Peptide deformylase, the bacterial enzyme that removes the formyl group from newly made proteins, poses a problem of mixed chemistry. The site combines exposed loop backbone, which needs hydrogen-bond partners once water is displaced, with hydrophobic side chains and a scattering of charges, mostly acidic. A small binder has to accommodate all of these at close quarters.

Target sequence: MALRTIREIGDDVLVKNCKEVKEITPRIKELVEDMLETMYEANGVGLAAPQVGILKRIFVIDVTGEDPMVFINPEILETSGEQTGYEGCLSVPGKSGIVTRANYVKAKATDLDGNEFIIEGEELLARAIQHENDHLNGKMYVDKVEGELVDNEELIAQQEEEE

Starting minibinder, 66 residues: MSLLEFLLKIMKRLFGKKKPKEPNPRFKEFLKKQGFTFENDEAFKILSTYSDKALEVFKILLWSRA

Predicted complex (target, then binder):
């Protein structure tokens, strides 16, 4: 396992479409292991392959830090409801913006063993699935932000003054 | 280090040890809803004692990690 460099906004890799994974090879398994380690080192809840410079349809999510999920060739099957709130991205460090997304997502994907699975998510998990799936299509949350991006330190400082 | 431990370090830097004697049920419920189910975890117990305003900061920190 090795850390990979997280690509940041402005890198052309982040605006390209990813290709489907045709075979789960040892290289794909190594990539996924590296993505998980890279995500954990950055204290993230999600990471997509283009964020480490690889244009393959793979992302990983682990909201709790103890329940990793691997999504190979993911497809969103259903969405419903909505949620509006701050969203951030490891590829846009130190900033957040208000984004509206579906509050419920049903998705399918393939795991590292080649088994297809279906997952239903709400709230943070639903937001994360939609966020990571956008990366595979060359889209980032900044394309959907309502208003302007805000520095996390300024946003946090505003809350601290009320305490 | 777990995600909760990491986020607790940040929360302590921002709010200090403003630890009431009793848990905040809204913070505790939020943690459980996100899948943090091990309530005996030390970070879980400490985080669940922060205020509602601190919870809003915690949500920003957690959700910015996508």
């Amino acid at each position: 396992m090795a850390l990979r460099t997280i690509r940041e906004i402005g890198d052309d890799v982040l605006v390209k479409n990813c290709k489907e994974v045709k075979e789960i090879t040892p290289r794909i398994k190594e990539l996924v292991e590296d993505m998980l380690e890279t995500m954990y080192e950055a204290n993230g809840v999600g990471l997509a392959a283009p964020q480490v410079g690889i244009l393959k349809r793979i992302f990983v999510i682990d909201v709790t830090g103890e329940d990793p999920m691997v999504f190979i060739n993911p497809e969103i099957l259903e969405t419903s409801g909505e949620q509006t709130g701050y969203e951030g991205c490891l590829s846009v460090p130190g900033k957040s913006g208000i984004v509206t997304r579906a509050n419920y997502v049903k998705a399918k994907a393939t795991d590292l063993d080649g088994n297809e699975f279906i997952i239903e998510g709400e709230e943070l998990l639903a937001r994360a699935i939609q966020h990571e799936n956008d990366h595979l299509n060359g889209k980032m949350y900044v394309d959907k932000v309502e208003g302007e991006l805000v520095d996390n330190e300024e946003l946090i400082a505003q809350q601290e003054e009320e305490e | 280090m777990s995600l909760l431990e990491f986020l607790l370090k940040i929360m302590k830097r921002l709010f200090g040890k403003k630890k009431p004697k009793e848990p905040n049920p809204r913070f505790k419920e939020f943690l459980k809803k996100q899948g943090f189910t091990f309530e005996n975890d030390e970070a879980f117990k400490i985080l669940s004692t922060y205020s509602d305003k601190a919870l809003e900061v915690f949500k920003i920190l957690l959700w910015s990690r996508a």

All structures here are computed, and the effect of each sequence change is inferred from prediction rather than measured. Each variant is compared with the baseline, the best design up to that point.

In the starting model, the binder's fourth helix lies against target Tyr86, Leu124, Leu155, Ile156 and Gln159. Binder Arg65 meets the target stretch from Ala42 to Val45, and the binder's terminal Ala66 touches target His131. The first and second helices add further contacts.

K53R+I60E comes out behind the starting design in the prediction. Both positions are in the binder's fourth helix, where Lys53 has no consistent partner and Ile60 rests on target Tyr86 and Leu155. The variant cannot be placed reliably, so its contacts are unknown. A carboxylate on that hydrophobic patch is a plausible cause, although the two substitutions are not tested separately.

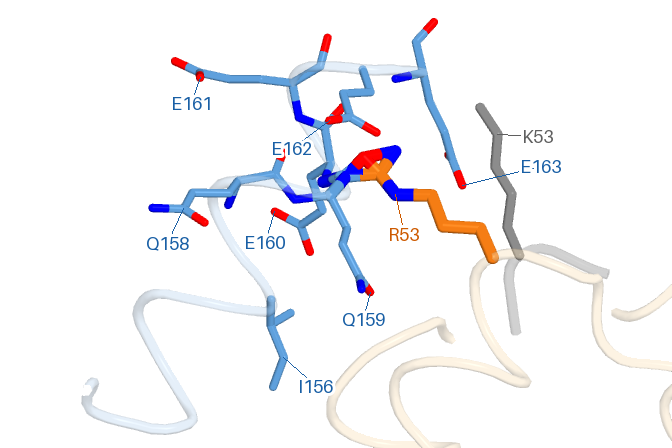
K53R near target Gln159, Glu162 and Glu163, with the old side chain in gray, the new one in orange and target residues in blue. These views use one predicted model apiece and draw its polar contacts as dashes; a bond that most other predictions lack is treated as absent in the text.

R65L is predicted to impair binding. Near the end of the fourth helix, binder Arg65 hydrogen-bonds to the backbone of target Ala42 and Asn43, lies along Asn43, Gly44 and Val45, and pairs its own backbone with that of Val45. With leucine, no dependable arrangement emerges. A hydrocarbon side chain cannot donate hydrogen bonds, which probably accounts for some of the loss.

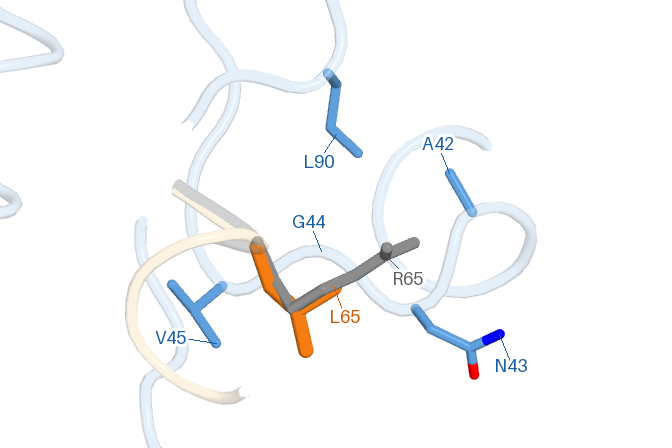
R65L beside target Ala42, Asn43, Gly44 and Val45.

I60M+A66N leaves the prediction essentially unchanged. Binder Met60 keeps the isoleucine's contacts with target Tyr86 and Leu155 and adds Ile156, while binder Asn66 reaches target Ala128 as well as His131. Either both substitutions are tolerated or their effects cancel. The added contacts bring no net gain, and neither substitution is kept.

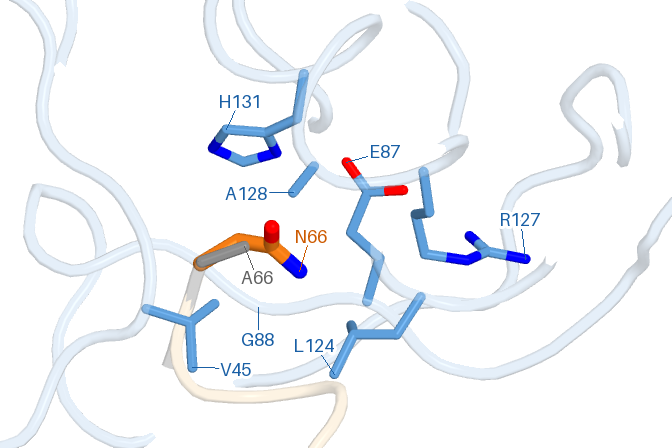
A66N among target Val45, Glu87, Ala128 and His131.

With A66R, the modelled interaction gets much weaker. The binder's small terminal alanine sits against target His131, whereas the arginine variant has no trustworthy placement. Target Glu87 and Glu132 are nearby, but the likely reading is that this recess cannot house such a long, charged side chain, even with acids in the neighbourhood.

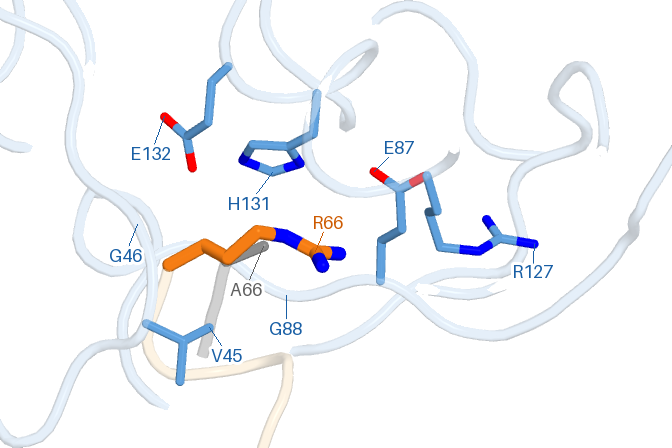
A66R with target Val45, Glu87, Arg127, His131 and Glu132.

F15R+W63Y is predicted to improve binding. In the binder's first helix, Phe15 lies against target Glu160, which Arg15 only grazes. In the fourth helix, Tyr63 keeps the tryptophan's contact with target Leu124, adds Arg127 and forms a backbone-to-backbone hydrogen bond with target Gly88. The backbone of binder Ala66 also gains a hydrogen bond to target His131. The smaller ring may let the chain end seat better, and arginine may suit its acidic surroundings, but the credit cannot be divided. Both substitutions enter the baseline.

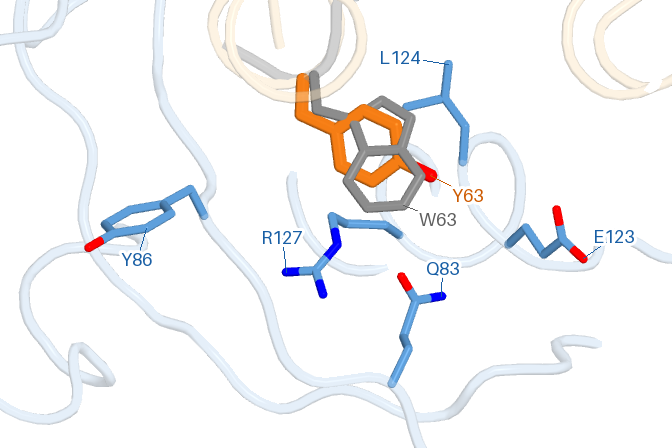
W63Y beside target Tyr86, Leu124 and Arg127.

Y63L is expected to hurt. Binder Leu63 retains the backbone hydrogen bond with target Gly88 and still touches Leu124 and Arg127, so the contacts do not explain the result. Possibly a flat aromatic ring with a polar tip covers this surface better than a shorter, branched side chain.

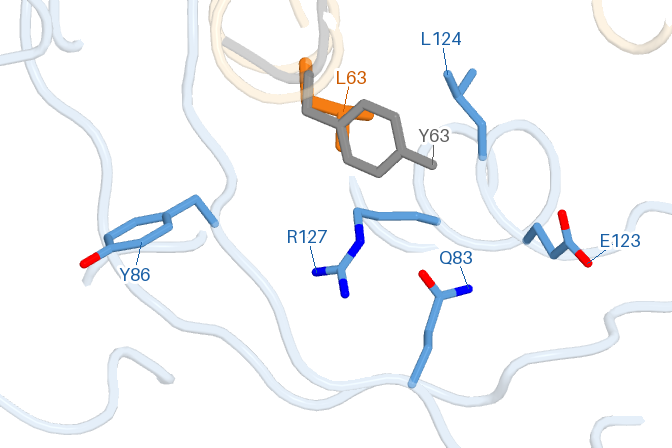
Y63L with target Tyr86, Leu124 and Arg127.

A54L+S64P falls far behind in the prediction. In the baseline's fourth helix, Ala54 has no lasting contact with the target, while Ser64 makes a backbone-to-backbone hydrogen bond with target Cys89. The variant's position on the target is uncertain. Proline lacks an amide hydrogen and restricts the backbone, so it could disrupt this pairing, though a contribution from binder Leu54 cannot be excluded.

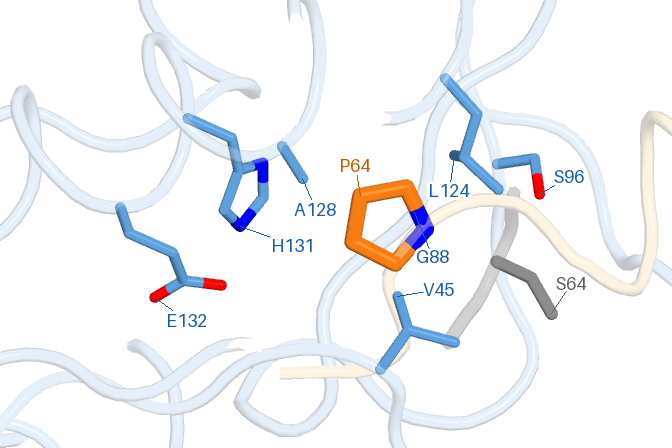
S64P, laid onto the earlier design's pose, near target Val45, Gly88 and Ser96.

K18A makes no appreciable difference to predicted binding. Lys18, in the loop after the binder's first helix, only brushes target Glu160 and Glu163, and alanine has no regular partner there. Such glancing contact between opposite charges seems to be worth little, perhaps because water competes for both. The baseline keeps Lys18.

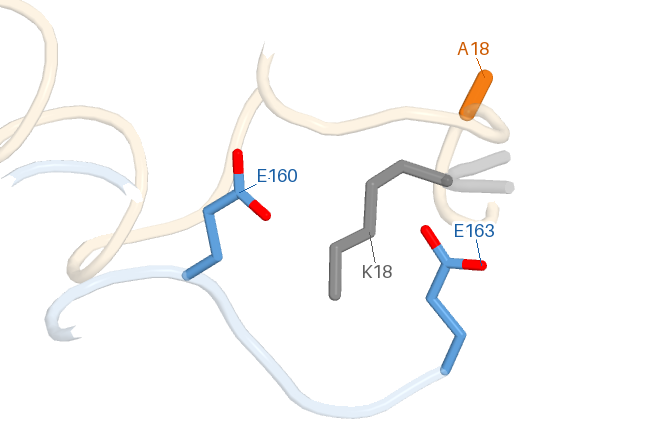
K18A near target Glu160 and Glu163.

The R65K variant is predicted to bind more weakly. Binder Lys65 still lies along target Asn43 and Gly44 and keeps the backbone pairing with Val45, but the hydrogen bonds to the Ala42 and Asn43 backbone disappear, as does the one from binder Ala66 to target His131. A new contact between binder Leu3 and target Thr64 and a salt bridge from binder Arg15 to target Glu163 do not compensate. Positive charge alone appears insufficient without arginine's broad array of hydrogen-bond donors.

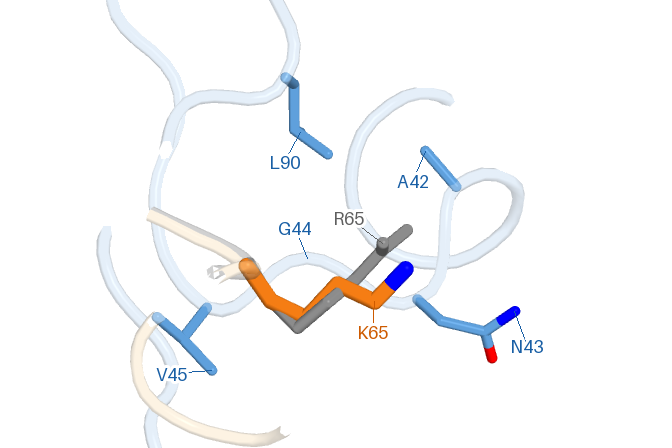
R65K beside target Ala42, Asn43, Gly44 and Val45.

K53I weakens the modelled interaction. In the current baseline, binder Lys53 forms a salt bridge with target Glu162. Isoleucine trades this for contact with target Gln159 and Glu163. A hydrophobic side chain is presumably a poorer match than lysine for the target's polar, strongly acidic tail.

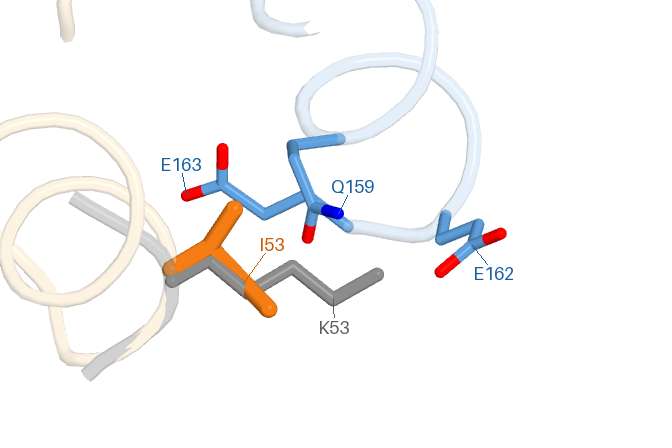
K53I with target Gln159, Glu162 and Glu163.

Y63D is predicted to impair binding severely. Binder Tyr63 lies against target Leu124 and Arg127 while its backbone pairs with Gly88, and the aspartate variant yields no reliable complex. Aspartate might look like a partner for target Arg127, but it is short and costly to strip of water, and it probably cannot replace the ring's packing surface.

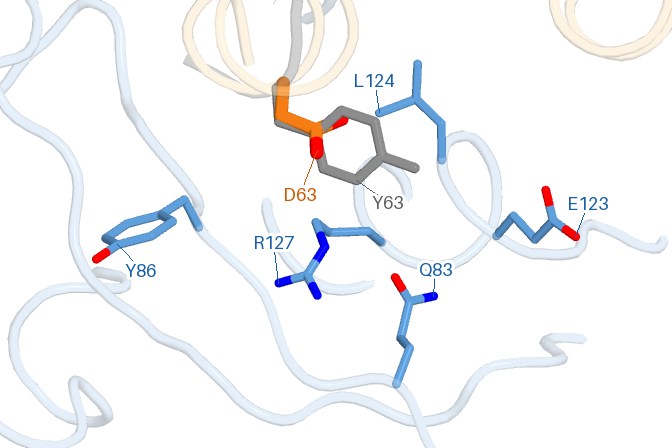
Y63D near target Glu123, Leu124 and Arg127.

A66L comes out far ahead in the prediction. Where alanine touches only target His131, binder Leu66 contacts Val45, Glu87, Arg127, Ala128 and His131, and it keeps the backbone hydrogen bond to the histidine. Binder Tyr63 also gains a hydrogen bond to the backbone of target Leu124, and binder Phe36 reaches target Val63. Leucine appears to fill a recess that alanine leaves partly empty, without the polarity of asparagine or the length and charge of arginine. It is carried forward.

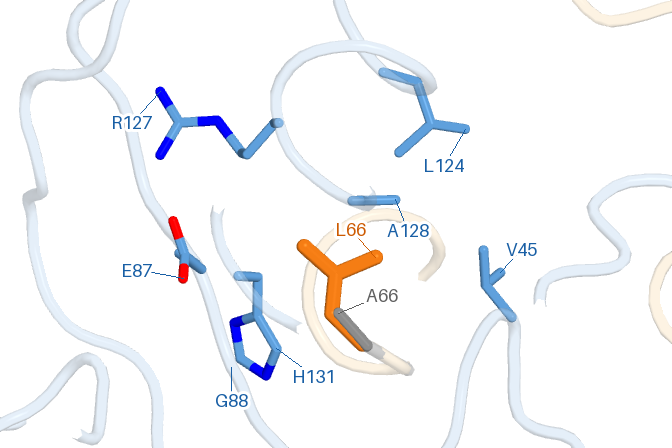
A66L among target Val45, Glu87, Arg127, Ala128 and His131.

Against this new baseline, R65V is expected to hurt. Binder Val65 touches target Gly44 and Leu90 and preserves the backbone pairing with Val45, but loses the hydrogen bonds to Ala42 and Asn43. Elsewhere, binder Ser64 regains its backbone bond with target Cys89, and binder Arg15 stops packing against target Glu160. Main-chain pairing apparently cannot make up for the missing guanidinium group.

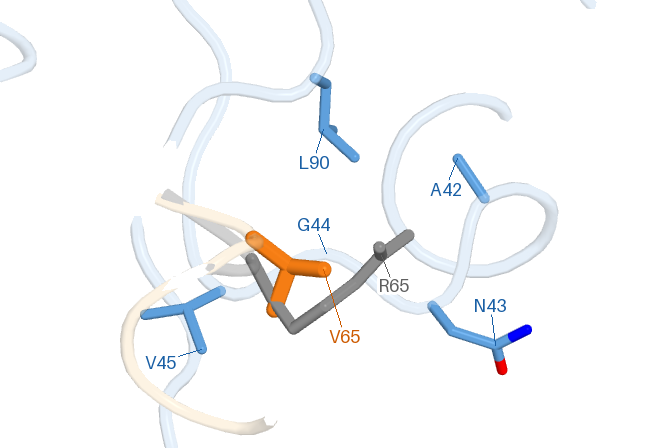
R65V with target Gly44, Val45 and Leu90.

R65Y also makes the modelled interaction weaker. Binder Tyr65 rests on target Asn43 and maintains the backbone bond with Val45, yet its hydroxyl does not reproduce arginine's hydrogen bonds. Binder Lys53 gains a salt bridge with target Glu162, while binder Arg13, Arg15 and Phe36 lose contacts with target Glu153, Glu160 and Val63, respectively. Bulk with a single donor seems inadequate here.

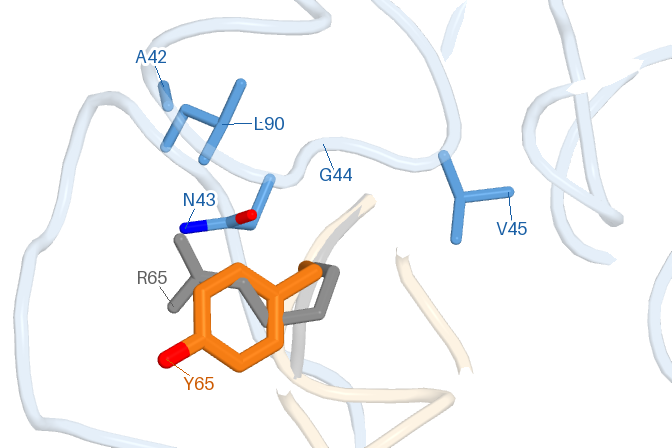
R65Y beside target Ala42, Asn43 and Val45.

With L62V, the binder is predicted to bind more weakly. Both residues touch target Leu124 from the fourth helix, so the local contacts offer little explanation. Farther away, binder Gln34 gains a hydrogen bond to target Glu123, while binder Arg13 and Arg15 lose their salt bridges with target Glu153 and Glu160. Valine is shorter and less suited to helices, and may shift how the binder sits.

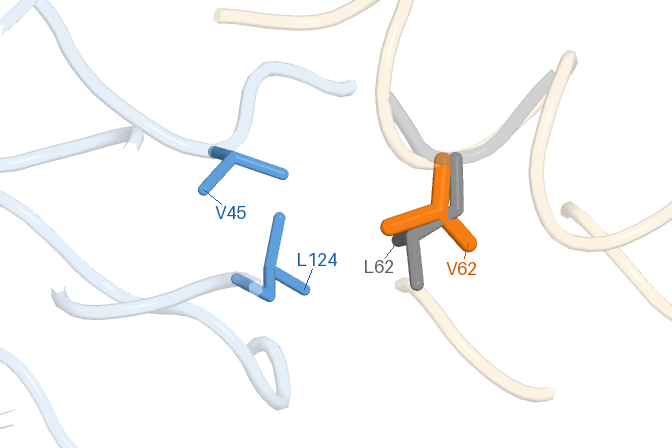
L62V near target Val45 and Leu124.

S64A is expected to help. Serine and alanine alike make only light contact with target Gly88, Cys89, Ser96 and Asn152. Binder Leu14 and Arg15 even lose their contacts with target Ile156 and Glu160, so the gain is not evident from the interface. Alanine may stabilize the fourth helix or avoid partly burying an unpaired hydroxyl. Ala64 joins the baseline.

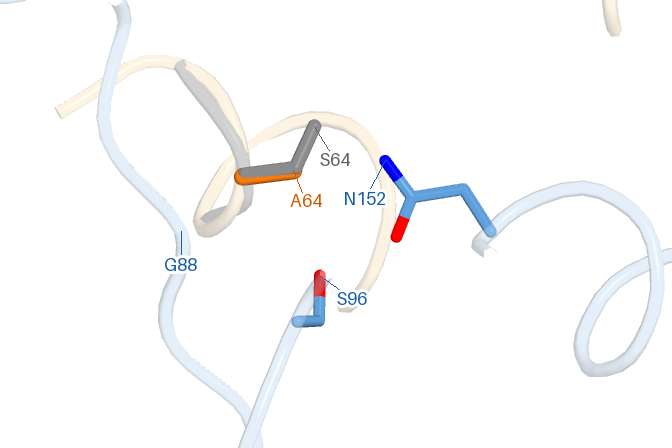
S64A with target Gly88, Ser96 and Asn152.

K33R comes out behind in the prediction. From the binder's second helix, either residue forms a salt bridge with target Glu123. Binder Leu14 recovers its contact with target Ile156, and binder Arg13 loses its salt bridge with target Glu153. That distant loss may matter, but nothing at the substituted position clearly explains the outcome, and Lys33 stays.

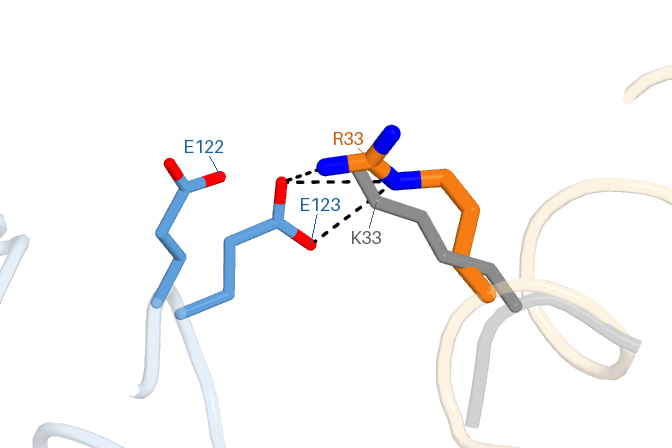
K33R beside target Glu122 and Glu123.

The best design overall carries F15R+W63Y+S64A+A66L. It is predicted to bind far more tightly than the starting design, and its interface is modelled with confidence.

Final sequence: MSLLEFLLKIMKRLRGKKKPKEPNPRFKEFLKKQGFTFENDEAFKILSTYSDKALEVFKILLYARL

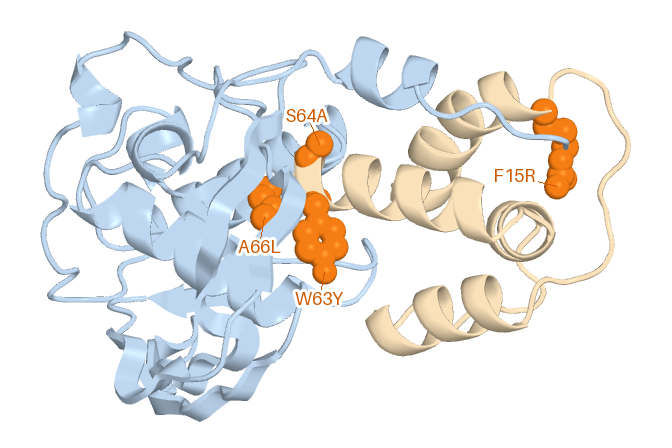
The whole final complex, with the target in pale blue, the binder in pale orange and side chains that differ from the start as orange spheres.

The predictions favor a binder whose C-terminal residues carry the interface, combining backbone hydrogen bonds with well-fitted side chains. Position 66 prefers leucine, which occupies the recess by target Val45, Ala128 and His131 and gives the largest predicted gain. Position 65 prefers arginine, which bonds to the backbone of target Ala42 and Asn43, while lysine, leucine, valine and tyrosine all fall short. Position 63 suits tyrosine, packed against target Leu124 and Arg127 with its backbone paired to Gly88. Alanine is favored over serine at 64, and leucine over valine at 62.

Around this core, the predictions support keeping binder Lys33 opposite target Glu123 and binder Lys53 near the acidic tail. A hydrophobic residue at 60 against target Tyr86 and an arginine at 15 near the tail also look suitable, though that evidence comes from paired substitutions. The clearest things to avoid are arginine at 66 and aspartate at 63, with proline at 64 and glutamate at 60 as probable liabilities. Even swaps between lysine and arginine deserve caution, since preserving a charge does not necessarily preserve predicted binding.